The target is phosphoribosylformylglycinamidine synthase from Gammaproteobacteria.

Target sequence: MMEILRGSPALSAFRINKLLARFQAANIPVSTIYAEYVHFADLNAPLGGEDRERLARLLKYGPSLSSHTPTGKLLLVTPRPGTISPWSSKATDIAHNCGLSQVVRLERGVAYYVEAGTLSADQWAVVADELHDRMMESVFDALEEGAKLFASASA

Starting minibinder sequence: SRLELYERLLKRNIKNARKIVKKEGLNQEKFEEIFKALAKESVEGLDAVFVTAPGFALQLIAIALKKGILDEEIEKGFSKYYEKLQEIEDQ

Folding the sequences together gives this model.
Amino acid sequence: MMEILRGSPALSAFRINKLLARFQAANIPVSTIYAEYVHFADLNAPLGGEDRERLARLLKYGPSLSSHTPTGKLLLVTPRPGTISPWSSKATDIAHNCGLSQVVRLERGVAYYVEAGTLSADQWAVVADELHDRMMESVFDALEEGAKLFASASA
Amino acid sequence: SRLELYERLLKRNIKNARKIVKKEGLNQEKFEEIFKALAKESVEGLDAVFVTAPGFALQLIAIALKKGILDEEIEKGFSKYYEKLQEIEDQ
Repeated sequence: MMEILRGSPALSAFRINKLLARFQAANIPVSTIYAEYVHFADLNAPLGGEDRERLARLLKYGPSLSSHTPTGKLLLVTPRPGTISPWSSKATDIAHNCGLSQVVRLERGVAYYVEAGTLSADQWAVVADELHDRMMESVFDALEEGAKLFASASA
Repeated sequence: SRLELYERLLKRNIKNARKIVKKEGLNQEKFEEIFKALAKESVEGLDAVFVTAPGFALQLIAIALKKGILDEEIEKGFSKYYEKLQEIEDQ
């Protein structure tokens, strides 16, 4: 079973403005970009409320997201399925040391929320190309697709 | 060496986090307990992931959880430092 946990903002205002300037120069009408870390927990047993809260606090990193509601089209960027990153290995060990034995593995992605006018499929492809490394990462259009990170490694 | 680089970045991160705790008027003794534990625990297995803002925050929160001292004041301090470290990384 899998849990999805939101993290903190993944990009500074400087990096967001740099991306917006690149899209503007390419005549791609993107008005805002917001990005936050999102975590996927592969679990061998349900997390009780206290353990889920503990895991959520562990993975928050920074400012609370309760006052921010993401808007726009979601592009979920994850590590390529079929690999286990050094971050995943260390974060999972840390979760175990905090008493979260239900966690089989943690994975992390970046949820990009893009507000734009009507974009063509080609324009969306350019946006996606700017937001991920084709060699190391995959792009999905729903957070639930994070489950693909565990399909190969769990087997 | 790469280990020496990561140790220096970790020390820098701890130094900057101390400044934030002081600037925000937070409980310096409680945060020092966490920073000292981090300095002792983190030599093994260091890599670039854990000297970036998310990795540093993960380690600090984990220590506070294990010590039973995680509260809103601790989370506030770490949130302020997370924002600062992201600004530094942009440069």

All structures and outcomes here are computed predictions, and none has been confirmed by experiment.

## Mutant 1

Problem: The starting design is the first reference. What happens on swapping its Leu65 to Gly, in helix 3?

Solution: The mutant is a far poorer predicted binder. Leu65 rests against target Arg54, Leu58 and Cys98, whereas the mutant cannot be placed reliably. Glycine probably both empties this site and loosens the helix.

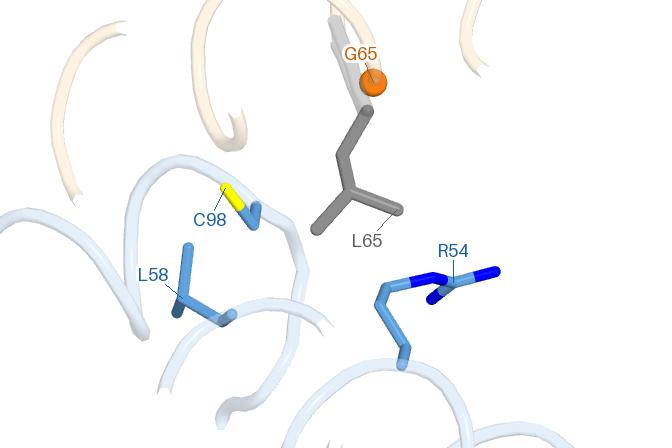
Leu65 to Gly, with the old residue gray, the new one orange, and target Arg54, Leu58 and Cys98 blue. Here and below, any dashes link polar atoms that lie close in one sampled model; the text goes by what most predictions agree on, which may be fewer bonds.

## Mutant 2

Problem: How does the binder fare with Pro54 to Ile and Ile61 to Leu, both in helix 3?

Solution: By the model, it is far less likely to bind. Pro54 meets target Tyr37 and Tyr61, and Ile61 meets target Leu58. The mutant has no dependable binding arrangement, and either swap could be responsible.

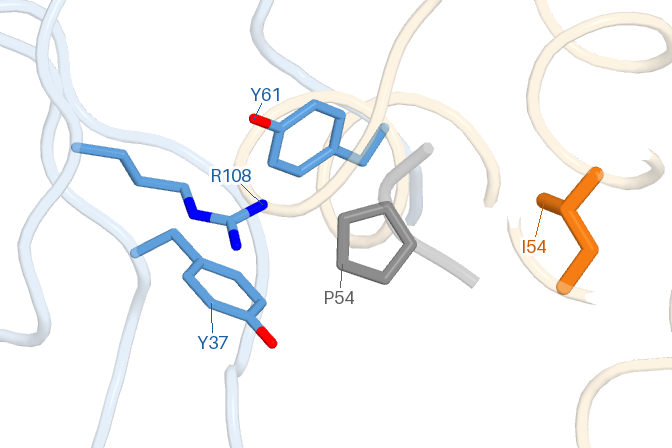
Pro54 to Ile, overlaid on the reference pose beside target Tyr37, Tyr61 and Arg108.

## Mutant 3

Problem: What follows from Leu58 to Asp in binder helix 3?

Solution: The swap is predicted to diminish binding sharply. The leucine nestles among target Leu58, Ala91 and Ile94, and with aspartate the binder's placement becomes uncertain. Burying a charge in this nonpolar patch is probably costly.

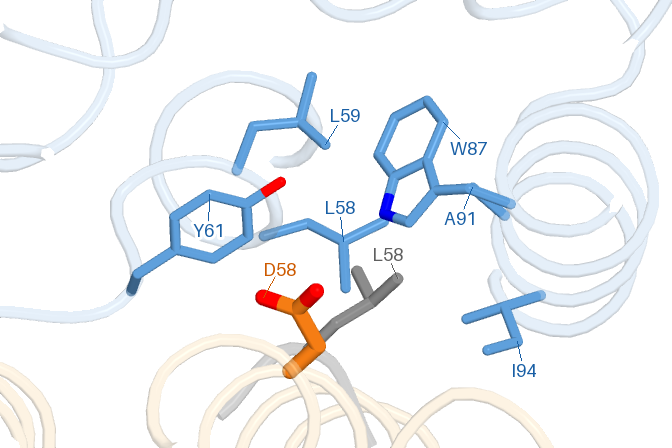
Leu58 to Asp, overlaid on the reference pose near target Leu58, Ala91 and Ile94.

## Mutant 4

Problem: What does Leu65 to Asp do in binder helix 3?

Solution: It gives a poorer predicted binder. Aspartate trades leucine's packing for a salt bridge to target Arg54, and binder Lys66 leaves target Asn97 and Cys98. Charge pairing apparently cannot replace nonpolar contact here.

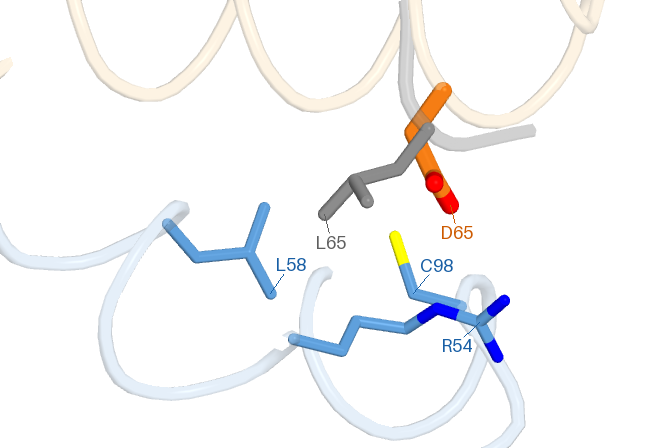
Leu65 to Asp beside target Arg54, Leu58 and Cys98.

## Mutant 5

Problem: Binder helix 3 takes Ala57 to Val and Leu65 to Ile. What is the effect?

Solution: The pair is predicted to boost binding, and this mutant becomes the reference. Val57 still touches target Tyr61, and Ile65 keeps leucine's partners. Binder Phe50 gains target Ala91, while binder Leu58 shifts from that alanine to target Tyr61. The fit may be snugger, though neither swap can be credited alone.

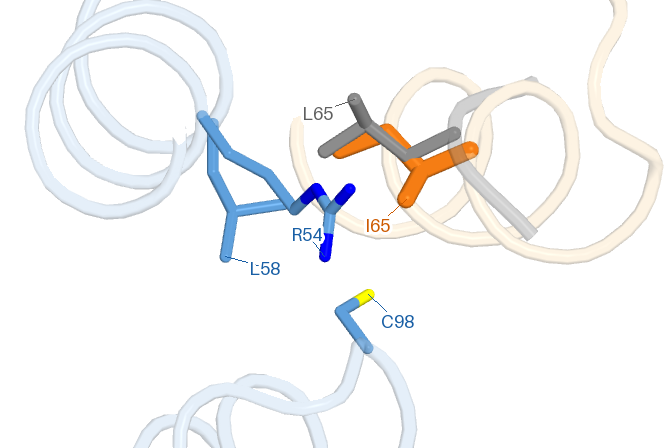
Leu65 to Ile among target Arg54, Leu58 and Cys98.

## Mutant 6

Problem: How does the binder respond to Ala62 to Val in helix 3?

Solution: It becomes a much poorer predicted binder. Ala62 only grazes target Leu58, Ile94 and Cys98. Valine presses on that isoleucine, but binder Ile65 loses its packing, suggesting that the extra bulk props the helix away.

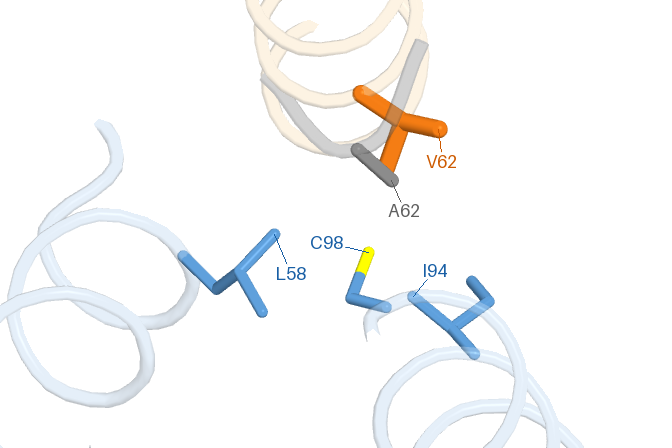
Ala62 to Val facing target Leu58, Ile94 and Cys98.

## Mutant 7

Problem: What comes of Asp90 to Glu in binder helix 4?

Solution: Predicted binding is about the same, so the reference stays. Both acids hydrogen-bond to target Ser12 and touch target Phe14 and Arg15. Glutamate adds a bond to the serine's backbone but loses the salt bridge to the arginine, perhaps an even trade.

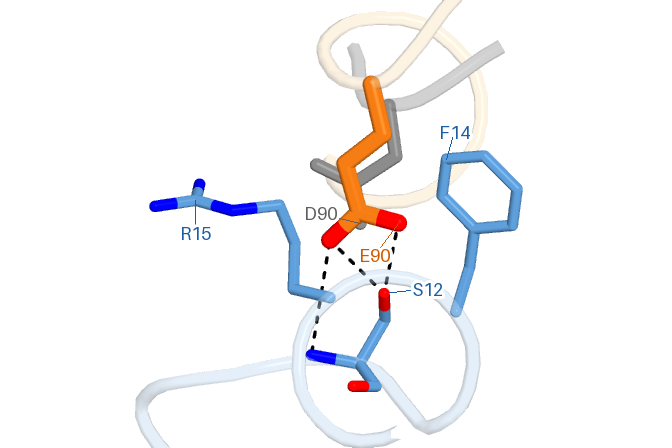
Asp90 to Glu near target Ser12, Phe14 and Arg15.

## Mutant 8

Problem: What if the binder combines Val49 to Glu, in a loop, with Leu58 to Phe, in helix 3?

Solution: Modelled binding hardly changes, and the pair is not kept. Glu49 retains valine's contact with target Trp87 and forms a salt bridge to target Arg108. Phe58 adds target Leu59 and Ala91 to leucine's partners. Losses may offset this: binder Phe50 leaves target Ile94, and binder Gln86 loses its hydrogen bond to target Pro9.

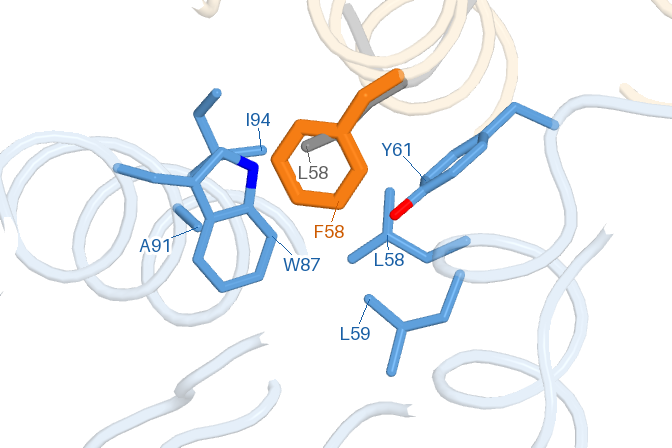
Leu58 to Phe among target Leu58, Leu59, Tyr61, Trp87, Ala91 and Ile94.

## Mutant 9

Problem: What results from Tyr82 to Trp and Asp90 to Pro in binder helix 4?

Solution: The model makes binding far less likely. Trp82 gains target Tyr37 and Pro63 but loses tyrosine's contacts with target Ser8 and Pro9. Pro90 merely touches target Arg15, lacking aspartate's polar bonds, and may disturb the helix. The two effects cannot be separated.

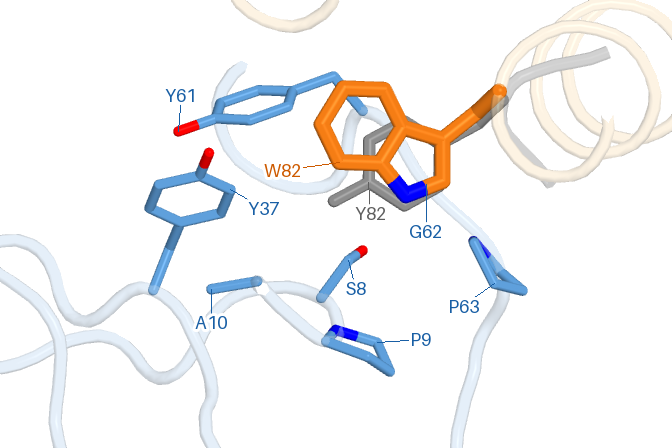
Tyr82 to Trp near target Pro9, Tyr37, Tyr61, Gly62 and Pro63.

## Mutant 10

Problem: How do Val57 to Ile, in helix 3, and Asp90 to Asn, in helix 4, affect the binder?

Solution: It is a comparable predicted binder, and the reference stands. Ile57 stays on target Tyr61. Asn90 keeps target Ser12 and Phe14 but loses target Arg15, suggesting that this salt bridge is dispensable.

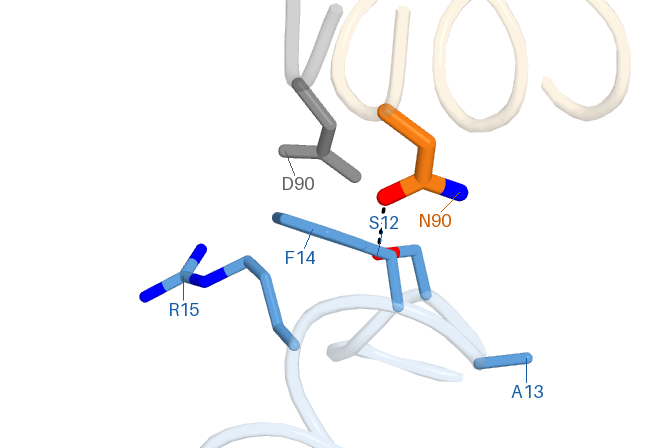
Asp90 to Asn beside target Ser12, Ala13, Phe14 and Arg15.

## Mutant 11

Problem: What does Asp47 to Ala do in the binder's loop?

Solution: Expected binding stays level, and the swap is set aside. Alanine settles against target Pro86, which aspartate only brushes, while binder Phe50 loses target Ile94. The charge seems to matter little.

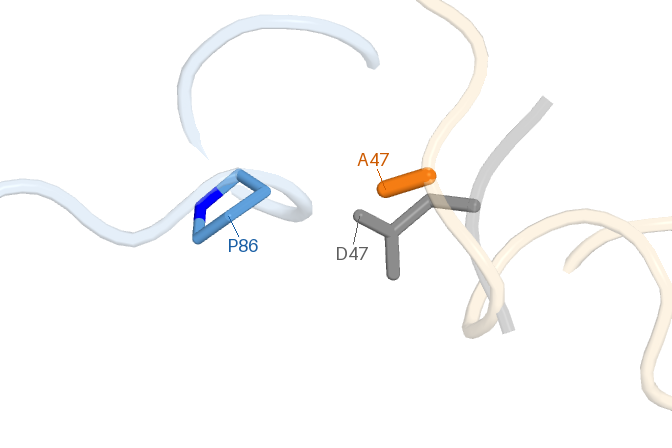
Asp47 to Ala next to target Pro86.

## Mutant 12

Problem: The binder takes Phe50 to Gln, in the loop, and Glu75 to Ala, in helix 4. What happens?

Solution: These swaps are predicted to diminish binding. Phe50 spans target Trp87, Lys90, Ala91 and Ile94, but glutamine reaches only the lysine. Ala75 gives up the salt bridge to target Arg57. Either loss could explain the decline.

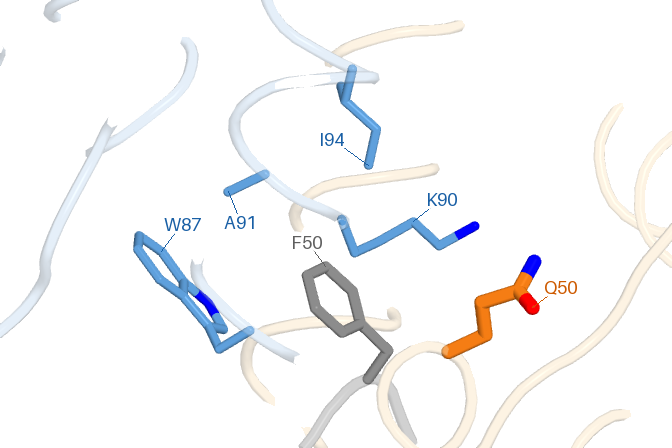
Phe50 to Gln facing target Trp87, Lys90, Ala91 and Ile94.

## Mutant 13

Problem: What does the binder's loop swap Val49 to Glu do alone?

Solution: It yields a better predicted binder, which becomes the reference. Glutamate keeps the contact with target Trp87 and pairs with target Arg108, while binder Asp47 settles on target Pro86. Complementary charge plausibly helps, although no net benefit appears alongside Phe58 in mutant 8.

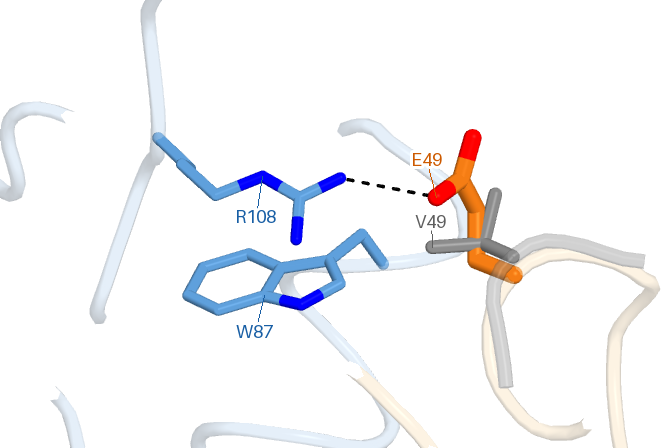
Val49 to Glu beside target Trp87 and Arg108.

## Mutant 14

Problem: How does the binder fare with Asp47 to Ser, in the loop, and Tyr82 to Ala, in helix 4?

Solution: By the model, it is more likely to bind, and both swaps enter the reference. Ser47 stays on target Pro86, while Ala82 keeps only target Gly62 of tyrosine's partners. Binder Ile61 gains target Tyr61 and binder Lys66 regains target Cys98, but binder Glu49 loses its salt bridge. The contacts do not clearly explain the gain.

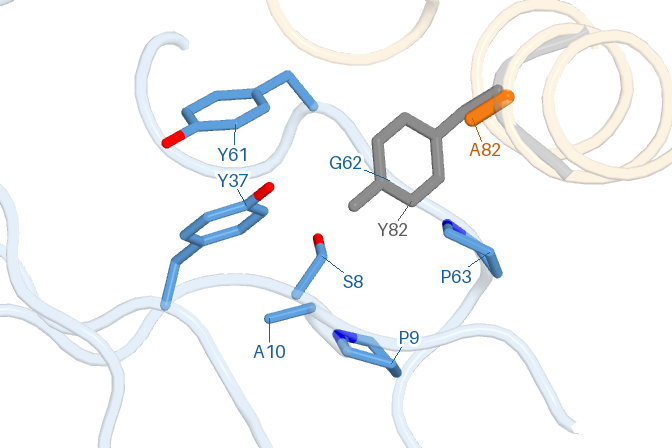
Tyr82 to Ala near target Ser8, Pro9, Tyr61 and Gly62.

## Mutant 15

Problem: What follows from Leu46 to Val, in the binder's loop, plus Ile61 to Arg, in helix 3?

Solution: The result is a poorer predicted binder. Val46 loses leucine's contact with target Lys90. Arg61 keeps isoleucine's partners and hydrogen-bonds to the backbone of target Arg57 and Lys60, but binder Ser79 parts from target Gly62 and Pro63. The losses seem to outweigh the new bonds.

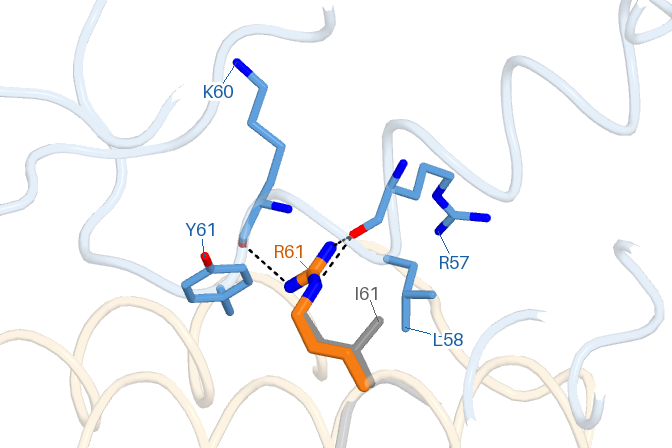
Ile61 to Arg beside target Arg57, Leu58, Lys60 and Tyr61.

## Mutant 16

Problem: What if the binder's loop carries Ser47 to Val and Phe50 to Ile?

Solution: Binding is less likely, by the model. Val47 loosens the contact with target Pro86, and Ile50 retains only target Lys90. Binder Leu58 also loses target Ile94. The missing ring is a plausible cause, though valine may contribute.

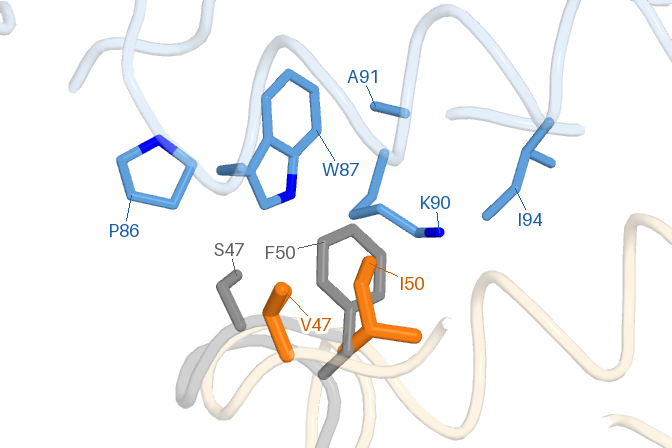
Phe50 to Ile and Ser47 to Val near target Pro86, Trp87, Lys90, Ala91 and Ile94.

## Mutant 17

Problem: What comes of Leu58 to Phe and Ile61 to Lys in binder helix 3?

Solution: Predicted binding is essentially unchanged, so neither swap is kept. Phe58 adds target Leu59, Trp87 and Ala91, while Lys61 leaves target Tyr61 and bonds to the backbone of target Arg57 and Lys60. Binder Phe50 again loses target Ile94, so the two phenylalanines may compete for room.

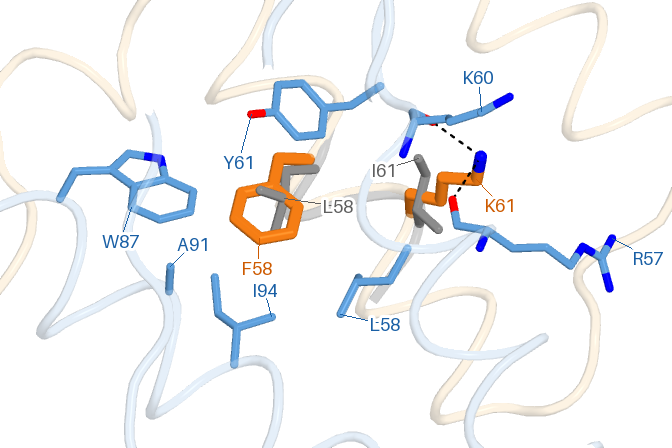
Leu58 to Phe and Ile61 to Lys among target Arg57, Leu58, Lys60, Tyr61, Trp87 and Ile94.

## Mutant 18

Problem: How does the binder respond to Phe50 to Glu, in the loop, and Gln86 to Trp, in helix 4?

Solution: The pair is predicted to diminish binding greatly. Gln86 touches target Ser12, whereas tryptophan covers target Pro9 through Ser12 and Pro63. Glu50, however, keeps only target Lys90, and binder Leu46 and Ser47 lose their contacts. The loop's lost packing may dominate, but neither swap is tested alone.

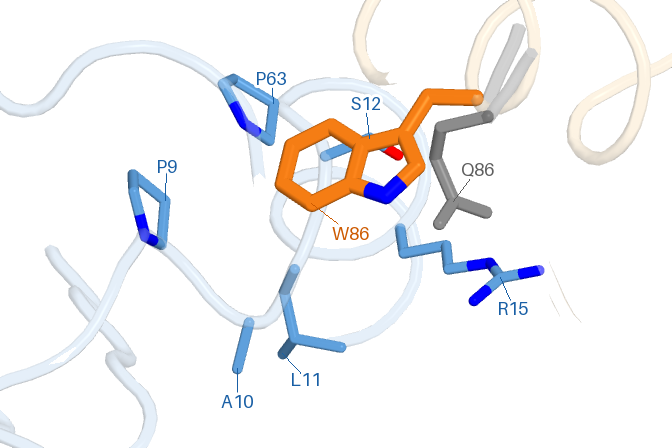
Gln86 to Trp beside target Pro9, Ala10, Leu11, Ser12 and Pro63.

## What the predictions favor

The best design overall is mutant 14, a far better predicted binder than the start. It carries Asp47 to Ser, Val49 to Glu, Ala57 to Val, Leu65 to Ile and Tyr82 to Ala.

Final sequence: SRLELYERLLKRNIKNARKIVKKEGLNQEKFEEIFKALAKESVEGLSAEFVTAPGFVLQLIAIAIKKGILDEEIEKGFSKYAEKLQEIEDQ

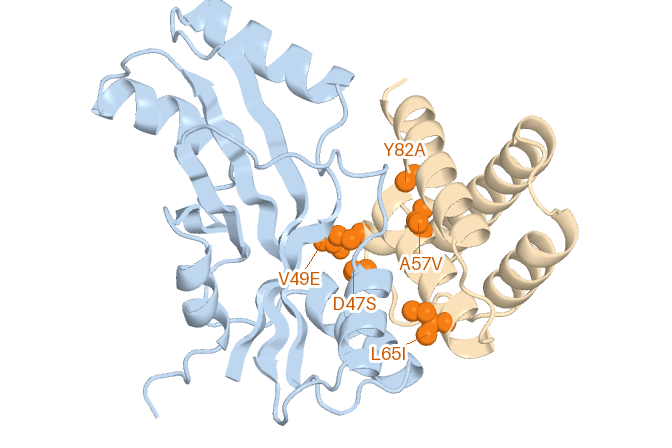
The final complex, with the target pale blue, the binder pale orange and side chains that differ from the start as orange spheres.

The predictions favor a nonpolar face on binder helix 3, where Pro54, Val57, Leu58, Ile61 and Ile65 cover target Tyr37, Leu58, Tyr61, Ile94 and Cys98. Binder positions 58 and 65 suit sizeable hydrophobic side chains, while position 62 does better as alanine than valine.

In the binder's loop, they favor Leu46 against target Lys90, glutamate at 49 near target Trp87 and Arg108, and an aromatic ring at 50. Every mutant replacing Phe50 fares worse, though each carries a second swap. In helix 4, Glu75 pairs with target Arg57, position 82 can be small, and position 90 accepts Asp, Glu or Asn, each hydrogen-bonding to target Ser12.

The predictions argue against aspartate at binder positions 58 and 65, glycine at 65, added bulk at 62 and, less certainly, proline at 90. New contacts appear to be worth little when they come at the expense of the packing made by helix 3 and Phe50.